# Mutational analysis of a minibinder against a bacterial ABM domain-containing protein

Target sequence: MAQEPLATKGNFLHIYDFRIKPGTEAEFIRLFEEFDYSDGNPMHKSWAQVKDGVLCRDTEDPLRFFLIAEWSDIKEHAAIRKILAEEIKPEFIKFIEGGKFIPKYVEVVSSTPEEILNKAAGE

Starting binder sequence: EDEEDEEDEEDEEDEEDLEDLEAFVDVAERMPDGDITEERLEYPELVFPLLIRYVARKQKTGNPEVIERFIEVVARYEAIYLAVKRKFEEQNR

In silico complex, binder last:
């Protein structure tokens, strides 16, 4: 089967890169999922979110996490994040060291075209 | 360096916030034609009240010249929301 690219050239990723307080790993993940799987996360309803995010843990630093998602318009993400900042405060945020839950935005400047992936699978 | 609040560098942060919100509304105004699903209505239903509260907070601490532009953003988004809501109600009478 041909693989799907992780993201589409010309879209963007937001990347949260943060650490949590020691000893809170399991509770942090539980609370993150509780919020993210609920109807209370407006990001899932945004017309600009291309792929919902994944929460990743660093394989060498168990307190370091990355939350990565694909968006077609990062201005929309930035605006919604600002609108929500004082209104929706998920419980998992209390475990983040320094209290900052701020994304880095990056542009997808290269992603193997589906045509090339199909050739590799058929060749 | 004033270190009390990262949010209190008002003029530059307000201008950046406003530019982000203006771009956000520009995207929303280009919403594609087609049926309005319940999911499509849920987003503006959630966002609009929060946008109003956000702008209300900016009115208390923001640059007066920039505040008029924040209020315009609210008005533009309200028009989008009401149009989407009206279309949804017509489709699901």
């Amino acid at each position: 089967m041909a693989q799907e690219p992780l993201a589409t050239k010309g879209n963007f990723l937001h990347i949260y890169d943060f650490r949590i307080k020691p000893g809170t790993e399991a509770e942090f993940i539980r609370l993150f999922e509780e919020f993210d799987y609920s109807d209370g996360n407006p990001m899932h309803k945004s017309w600009a979110q291309v792929k919902d995010g994944v929460l990743c843990r660093d394989t060498e630093d168990p307190l370091r996490f990355f939350l990565i998602a694909e968006w077609s318009d990062i201005k929309e993400h930035a605006a919604i994040r600002k609108i929500l900042a004082e209104e929706i405060k998920p419980e998992f945020i209390k475990f983040i060291e320094g209290g900052k839950f701020i994304p880095k935005y990056v542009e997808v400047v290269s992603s193997t075209p589906e045509e090339i992936l199909n050739k590799a699978a058929g060749e | 360096e004033d270190e009390e609040d990262e949010e209190d560098e008002e003029d530059e942060e307000d201008e950046e916030d406003l530019e982000d919100l203006e771009a956000f509304v520009d995207v929303a105004e280009r919403m594609p034609d087609g049926d309005i699903t319940e999911e499509r209505l849920e987003y503006p239903e959630l966002v609009f009240p929060l946008l109003i509260r956000y702008v209300a907070r900016k009115q208390k601490t923001g640059n007066p010249e920039v505040i008029e532009r924040f209020i315009e953003v609210v008005a533009r988004y309200e028009a989008i929301y009401l149009a989407v809501k009206r279309k949804f109600e017509e489709q699901n009478r």

All structures and binding outcomes were computed, not measured.

## Candidate 1: A23E, F24Y and L50N

With A23E, F24Y and L50N, the predicted interface became weaker than that of the starting design, the initial reference. Binder Ala23 had contacted target Lys75, Phe24 had covered Glu76, Ala79 and Ile80, and Leu50 had met Ile88. Added polarity may have disrupted this packing, but no reliable complex emerged.

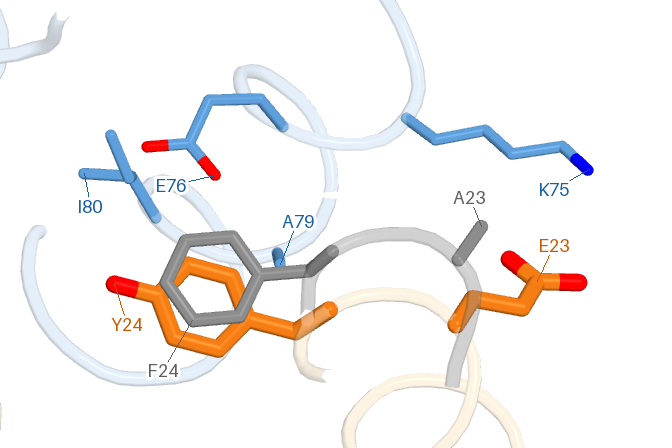
F24Y and A23E near target Lys75, Glu76, Ala79 and Ile80, with old side chains gray, new ones orange and target residues blue. The close-ups each come from a single predicted structure, whose polar contacts are dashed; only those that persist from model to model count as bonds in the text.

## Candidate 2: E7R

In predicted binding, E7R left the binder on par with the reference, which was retained. Neither glutamate nor arginine at this first-helix position made lasting contact with the target, which probably explained why charge reversal mattered little.

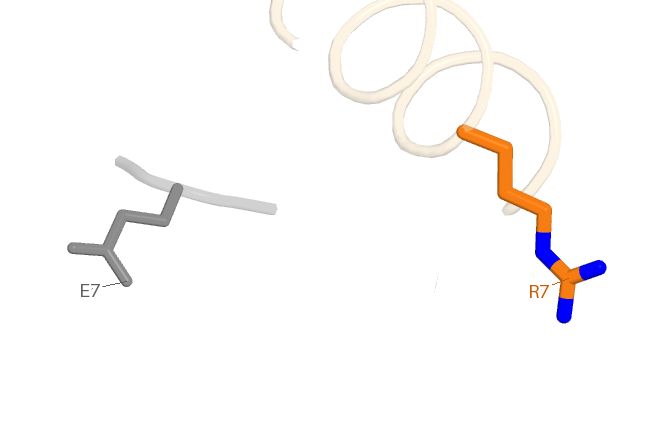
E7R, with the old binder overlaid on the new pose and no target residue close enough to draw.

## Candidate 3: L51W

Under L51W, predicted affinity went down. Binder Leu51, in the second helix, had only grazed target Ile83. The bulky indole may not have fitted, although the resulting complex was too uncertain to show this.

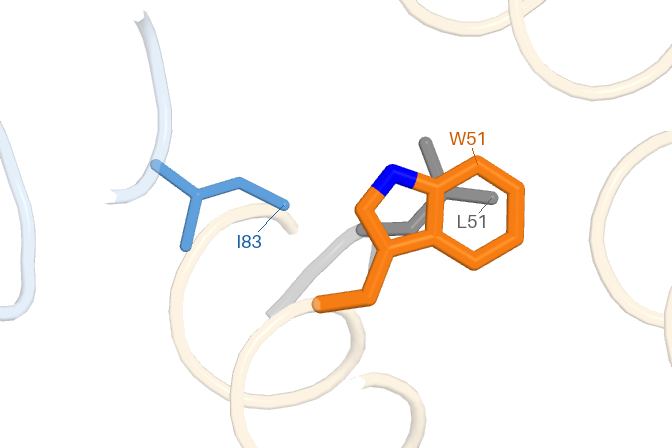
L51W beside target Ile83.

## Candidate 4: D17Q, R40L and R57H

According to the prediction, D17Q, R40L and R57H made the binder far worse at holding the target. Binder Asp17 and Arg57 had formed salt bridges with target Lys82 and Glu87, respectively, while Arg40 had brushed Trp47. No dependable pose was found, and loss of the charge pairs was a plausible cause.

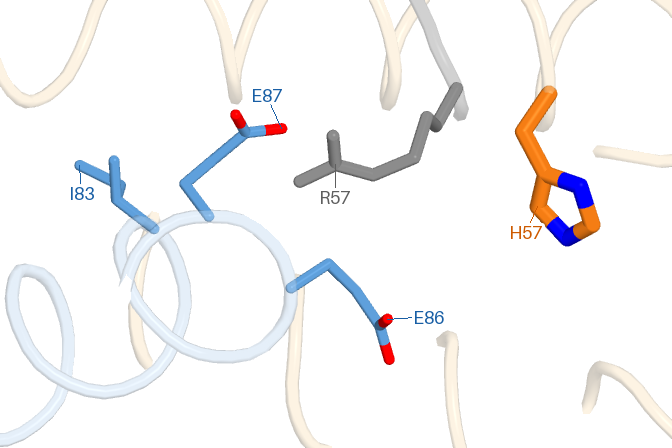
R57H, overlaid on the earlier design's pose, near target Ile83, Glu86 and Glu87.

## Candidate 5: V27L, E42I and Y43D

With V27L, E42I and Y43D, affinity was expected to decrease sharply. Binder Val27 had touched target Asp73, and Glu42 had touched Lys45. Binder Tyr43 had lain against target Lys45, Ser46 and Ile80 and hydrogen-bonded to Glu76. Aspartate would remove that ring and could repel Glu76, but the pose was unreliable and no mutation was isolated.

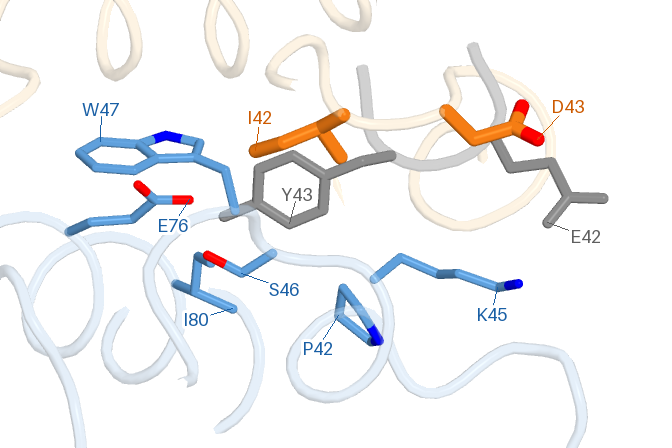
Y43D and E42I near target Pro42, Lys45, Ser46, Trp47, Glu76 and Ile80.

## Candidate 6: F24L

Under F24L, the modelled interface became stronger, and this candidate became the reference. Leucine in the first helix kept target Ala79 and exchanged Glu76 and Ile80 for Ile83. Binder Val27 reached target Glu76, Arg30 paired with Asp73, and Leu50 reached Leu84. The smaller side chain may have let the helices settle more favorably.

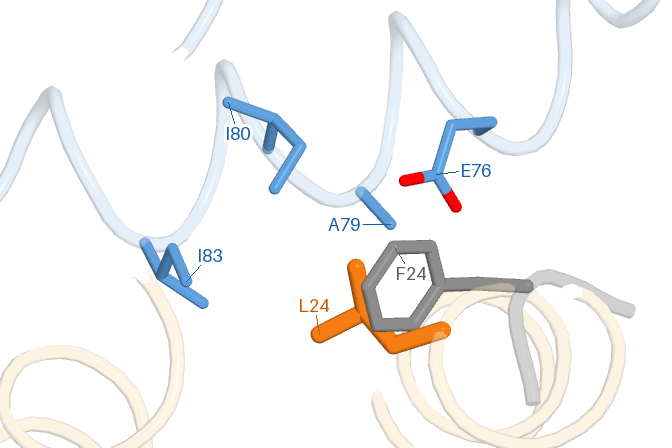
F24L among target Glu76, Ala79, Ile80 and Ile83.

## Candidate 7: D17Y

In computed binding, D17Y made the binder inferior to the reference. Tyrosine still touched target Lys82 but could not preserve the salt bridge, suggesting that the charge mattered. Binder Leu50 also lost target Leu84, and Tyr54 lost Lys82.

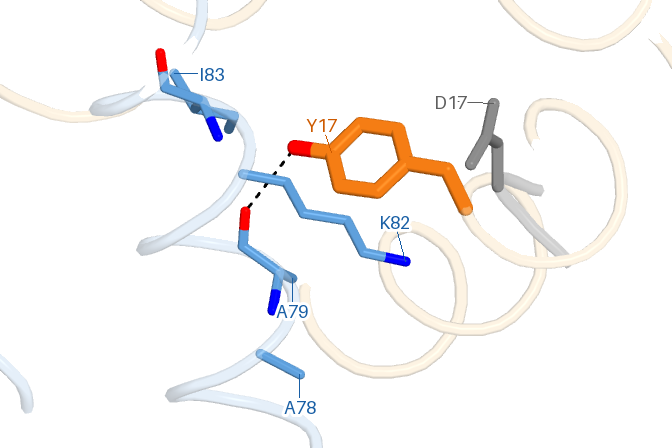
D17Y near target Ala78, Ala79, Lys82 and Ile83.

## Candidate 8: D20A, R40Q and L50Y

Under D20A, R40Q and L50Y, predicted affinity went up, and all three were carried forward. Binder Tyr50 kept leucine's contacts with target Ile83, Leu84 and Glu87 and extended to Pro42 and Ile88, a largely nonpolar patch suited to a ring. Binder Ala20 stayed against target Ala79 and Lys82 without aspartate's salt bridge. At binder position 40, a backbone hydrogen bond to target Trp47 replaced packing. This comparison could not apportion the gain.

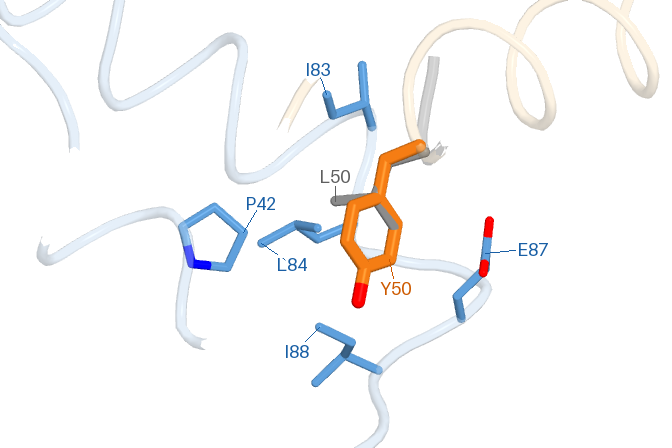
L50Y among target Pro42, Ile83, Leu84, Glu87 and Ile88.

## Candidate 9: A23D

According to the prediction, A23D made the binder worse at holding the target. Like alanine, aspartate touched target Lys75, but it formed no salt bridge, and binder Val27 lost target Ala48. Aspartate's desolvation cost and low helix propensity may have gone uncompensated.

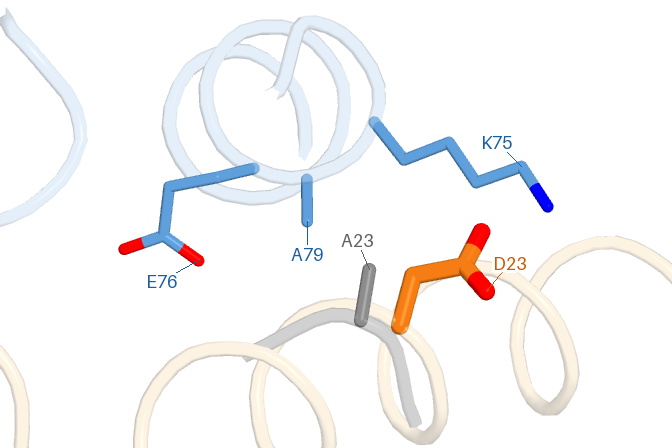
A23D near target Lys75, Glu76 and Ala79.

## Candidate 10: P32I, Y43F and V84L

With P32I, Y43F and V84L, expected affinity stayed about level, and the reference was kept. Binder Phe43 preserved tyrosine's packing and added target Pro42, but touched Glu76 without a hydrogen bond. Binder loop position 32 lost target Trp47, while position 84 in the third helix kept it. The hydroxyl appeared dispensable, unless other changes offset its loss.

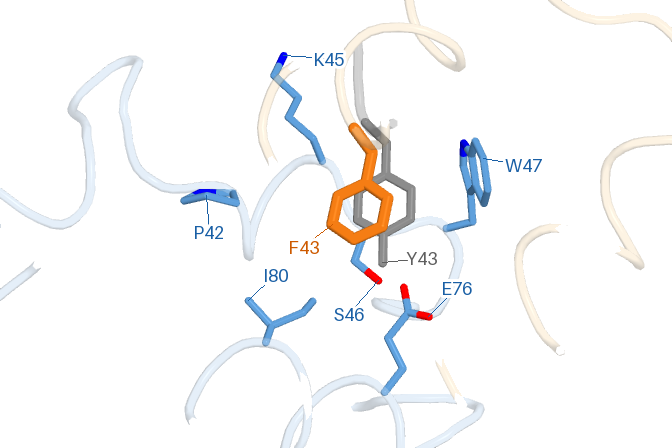
Y43F among target Pro42, Lys45, Ser46, Trp47, Glu76 and Ile80.

## Candidate 11: A28R, M31G and L46Y

Under A28R, M31G and L46Y, the predicted interface became much weaker. Binder Arg28 leaned on target Trp47, which alanine had only skimmed, and paired with Glu76; position 31 remained marginal. Binder Tyr46 kept target Pro42, lost Lys45 and hydrogen-bonded to the Gly40 backbone. Binder Ala20 lost target Lys82, and Leu24 lost Ile83, suggesting that the added bulk had shifted the binder.

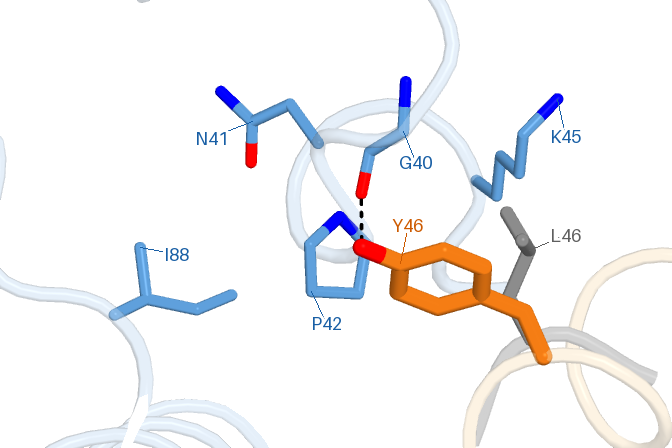
L46Y near target Gly40, Asn41, Pro42, Lys45 and Ile88.

## Candidate 12: Y50L

In modelled binding, Y50L left the binder inferior to the reference. Leucine retained target Ile83, Leu84 and Glu87 but no longer reached Pro42 or Ile88. This reversion isolated a benefit of binder Tyr50, probably its longer reach.

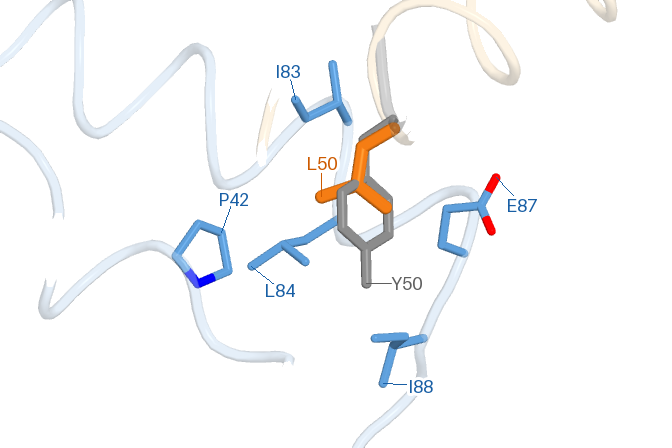
Y50L among target Pro42, Ile83, Leu84, Glu87 and Ile88.

## Candidate 13: V27L, L46F and R57Q

Under V27L, L46F and R57Q, predicted affinity fell steeply. Binder Leu27 traded target Asp73 for Trp47, and Phe46 added Ile88. Binder Gln57 made no stable contact, whereas arginine had formed salt bridges with target Glu86 and Glu87. Losing these may have outweighed the new packing, although crowding was also possible.

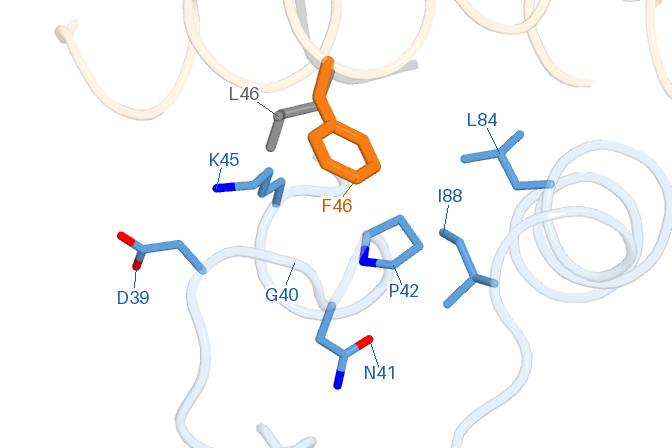
L46F near target Asp39, Gly40, Asn41, Pro42, Lys45, Leu84 and Ile88.

## Candidate 14: A20P, L24Q and E42D

According to the prediction, A20P, L24Q and E42D made the binder far worse at holding the target. Binder Ala20 and Leu24 had flanked target Ala79, and Glu42 had paired with Lys45. Proline could distort the first helix, glutamine would bring polarity to a nonpolar contact, and aspartate has less reach. No credible pose was obtained to distinguish these explanations.

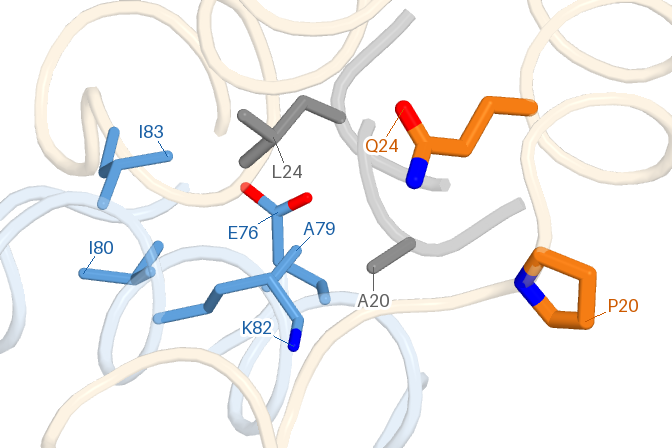
L24Q and A20P, overlaid on the earlier design's pose, near target Glu76, Ala79, Ile80, Lys82 and Ile83.

## Candidate 15: D17Y

With D17Y in the updated reference, expected affinity decreased sharply, and the binder could not be placed reliably. The mutation again removed a salt bridge to target Lys82. The penalty exceeded that in candidate 7, perhaps because binder Asp20 was no longer present to pair with that lysine.

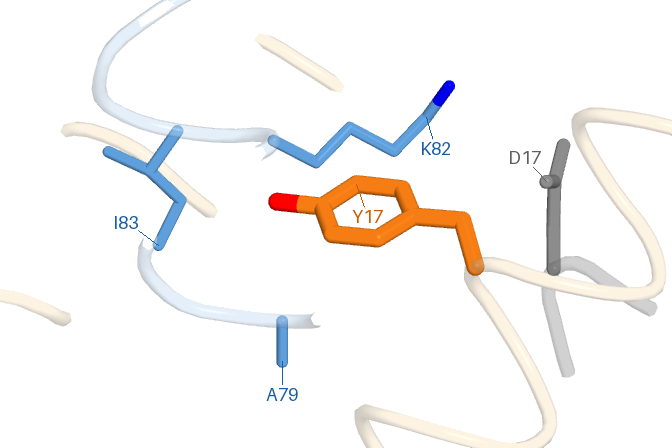
D17Y near target Ala79, Lys82 and Ile83.

## Candidate 16: L24F

Under L24F, the computed interface became weaker. Phenylalanine added target Glu76 and Ile80 to leucine's Ala79 and Ile83, but binder Val27 lost target Ala48, Leu46 lost Gly40, and Tyr50 lost Ile83. As in candidate 6, leucine was favored, possibly because the ring displaced neighboring contacts.

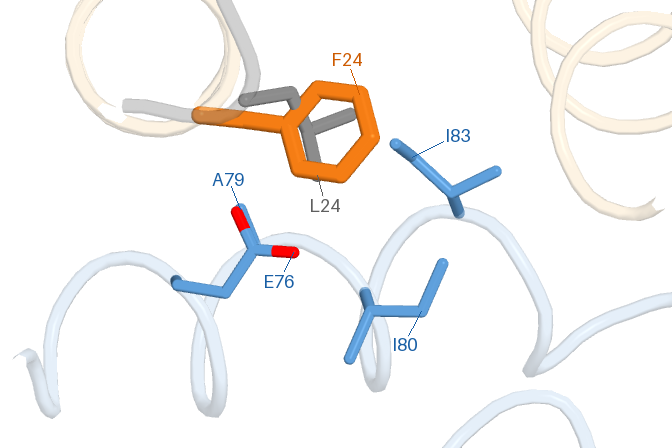
L24F among target Glu76, Ala79, Ile80 and Ile83.

## Candidate 17: V27G, L46A and I67V

In predicted binding, V27G, L46A and I67V made the binder superior to the reference, and all three were kept. Binder Gly27 gave up valine's packing against target Ala48, Asp73 and Glu76. Binder Ala46 kept target Pro42 and Lys45 but lost Gly40, and position 67 stayed outside the interface. Binder Arg30 gained target Trp47 and Tyr43 hydrogen-bonded to Ser46, while Pro32, Gln40 and Pro44 lost Trp47. Smaller side chains may have eased the fit, but their effects were not separated.

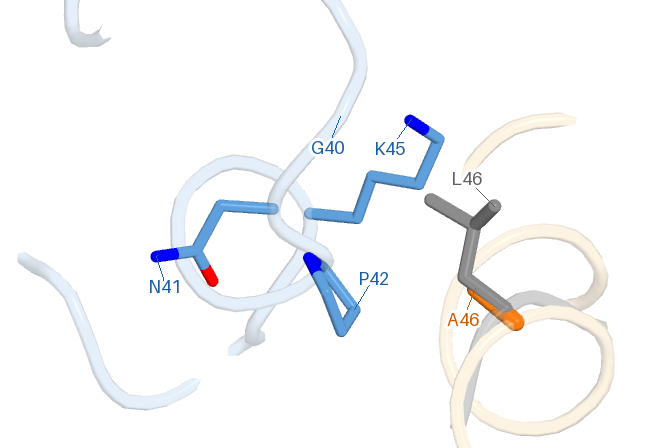
L46A near target Gly40, Asn41, Pro42 and Lys45.

## Final design and target preferences

Candidate 17 was the best design, with a confidently modelled interface and far better predicted binding than the start. It carried D20A, F24L, V27G, R40Q, L46A, L50Y and I67V.

Final binder sequence: EDEEDEEDEEDEEDEEDLEALEALVDGAERMPDGDITEEQLEYPEAVFPYLIRYVARKQKTGNPEVVERFIEVVARYEAIYLAVKRKFEEQNR

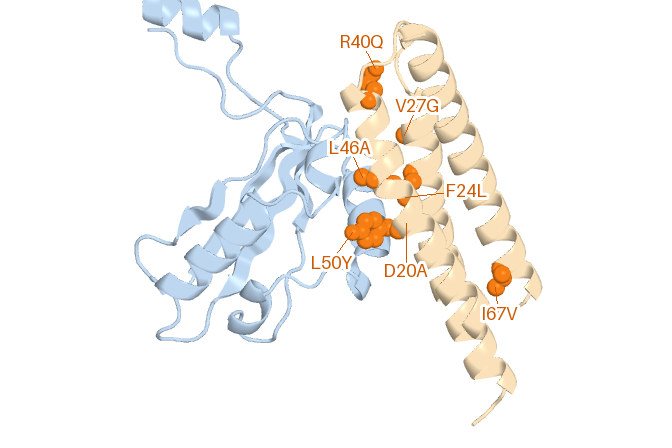
The final complex, with the target pale blue, the binder pale orange and side chains that differ from the start as orange spheres.

The predictions favored a nonpolar center, with binder Leu24 against target Ala79 and Ile83, and Tyr50 spanning Pro42, Ile83, Leu84, Glu87 and Ile88. Binder Leu51 and Tyr54 also covered target Ile83, and an aromatic residue at binder position 43 lay against target Lys45, Ser46, Trp47, Glu76 and Ile80. Complementary charges bordered this center: binder Asp17 paired with target Lys82, Arg30 with Asp73, Arg53 with Glu87, and Arg57 with Glu86 and Glu87. Of these, only Asp17 was tested alone.

Small residues at binder positions 20, 23, 27 and 46 suited the best model, although the evidence at 20, 27 and 46 came from combined mutations. Single mutations argued against tyrosine at 17, aspartate at 23, phenylalanine at 24, leucine at 50 and tryptophan at 51. More tentatively, the predictions disfavored proline at 20, polar residues at 24, aspartate at 43, added bulk at 27 or 46, and loss of Arg57.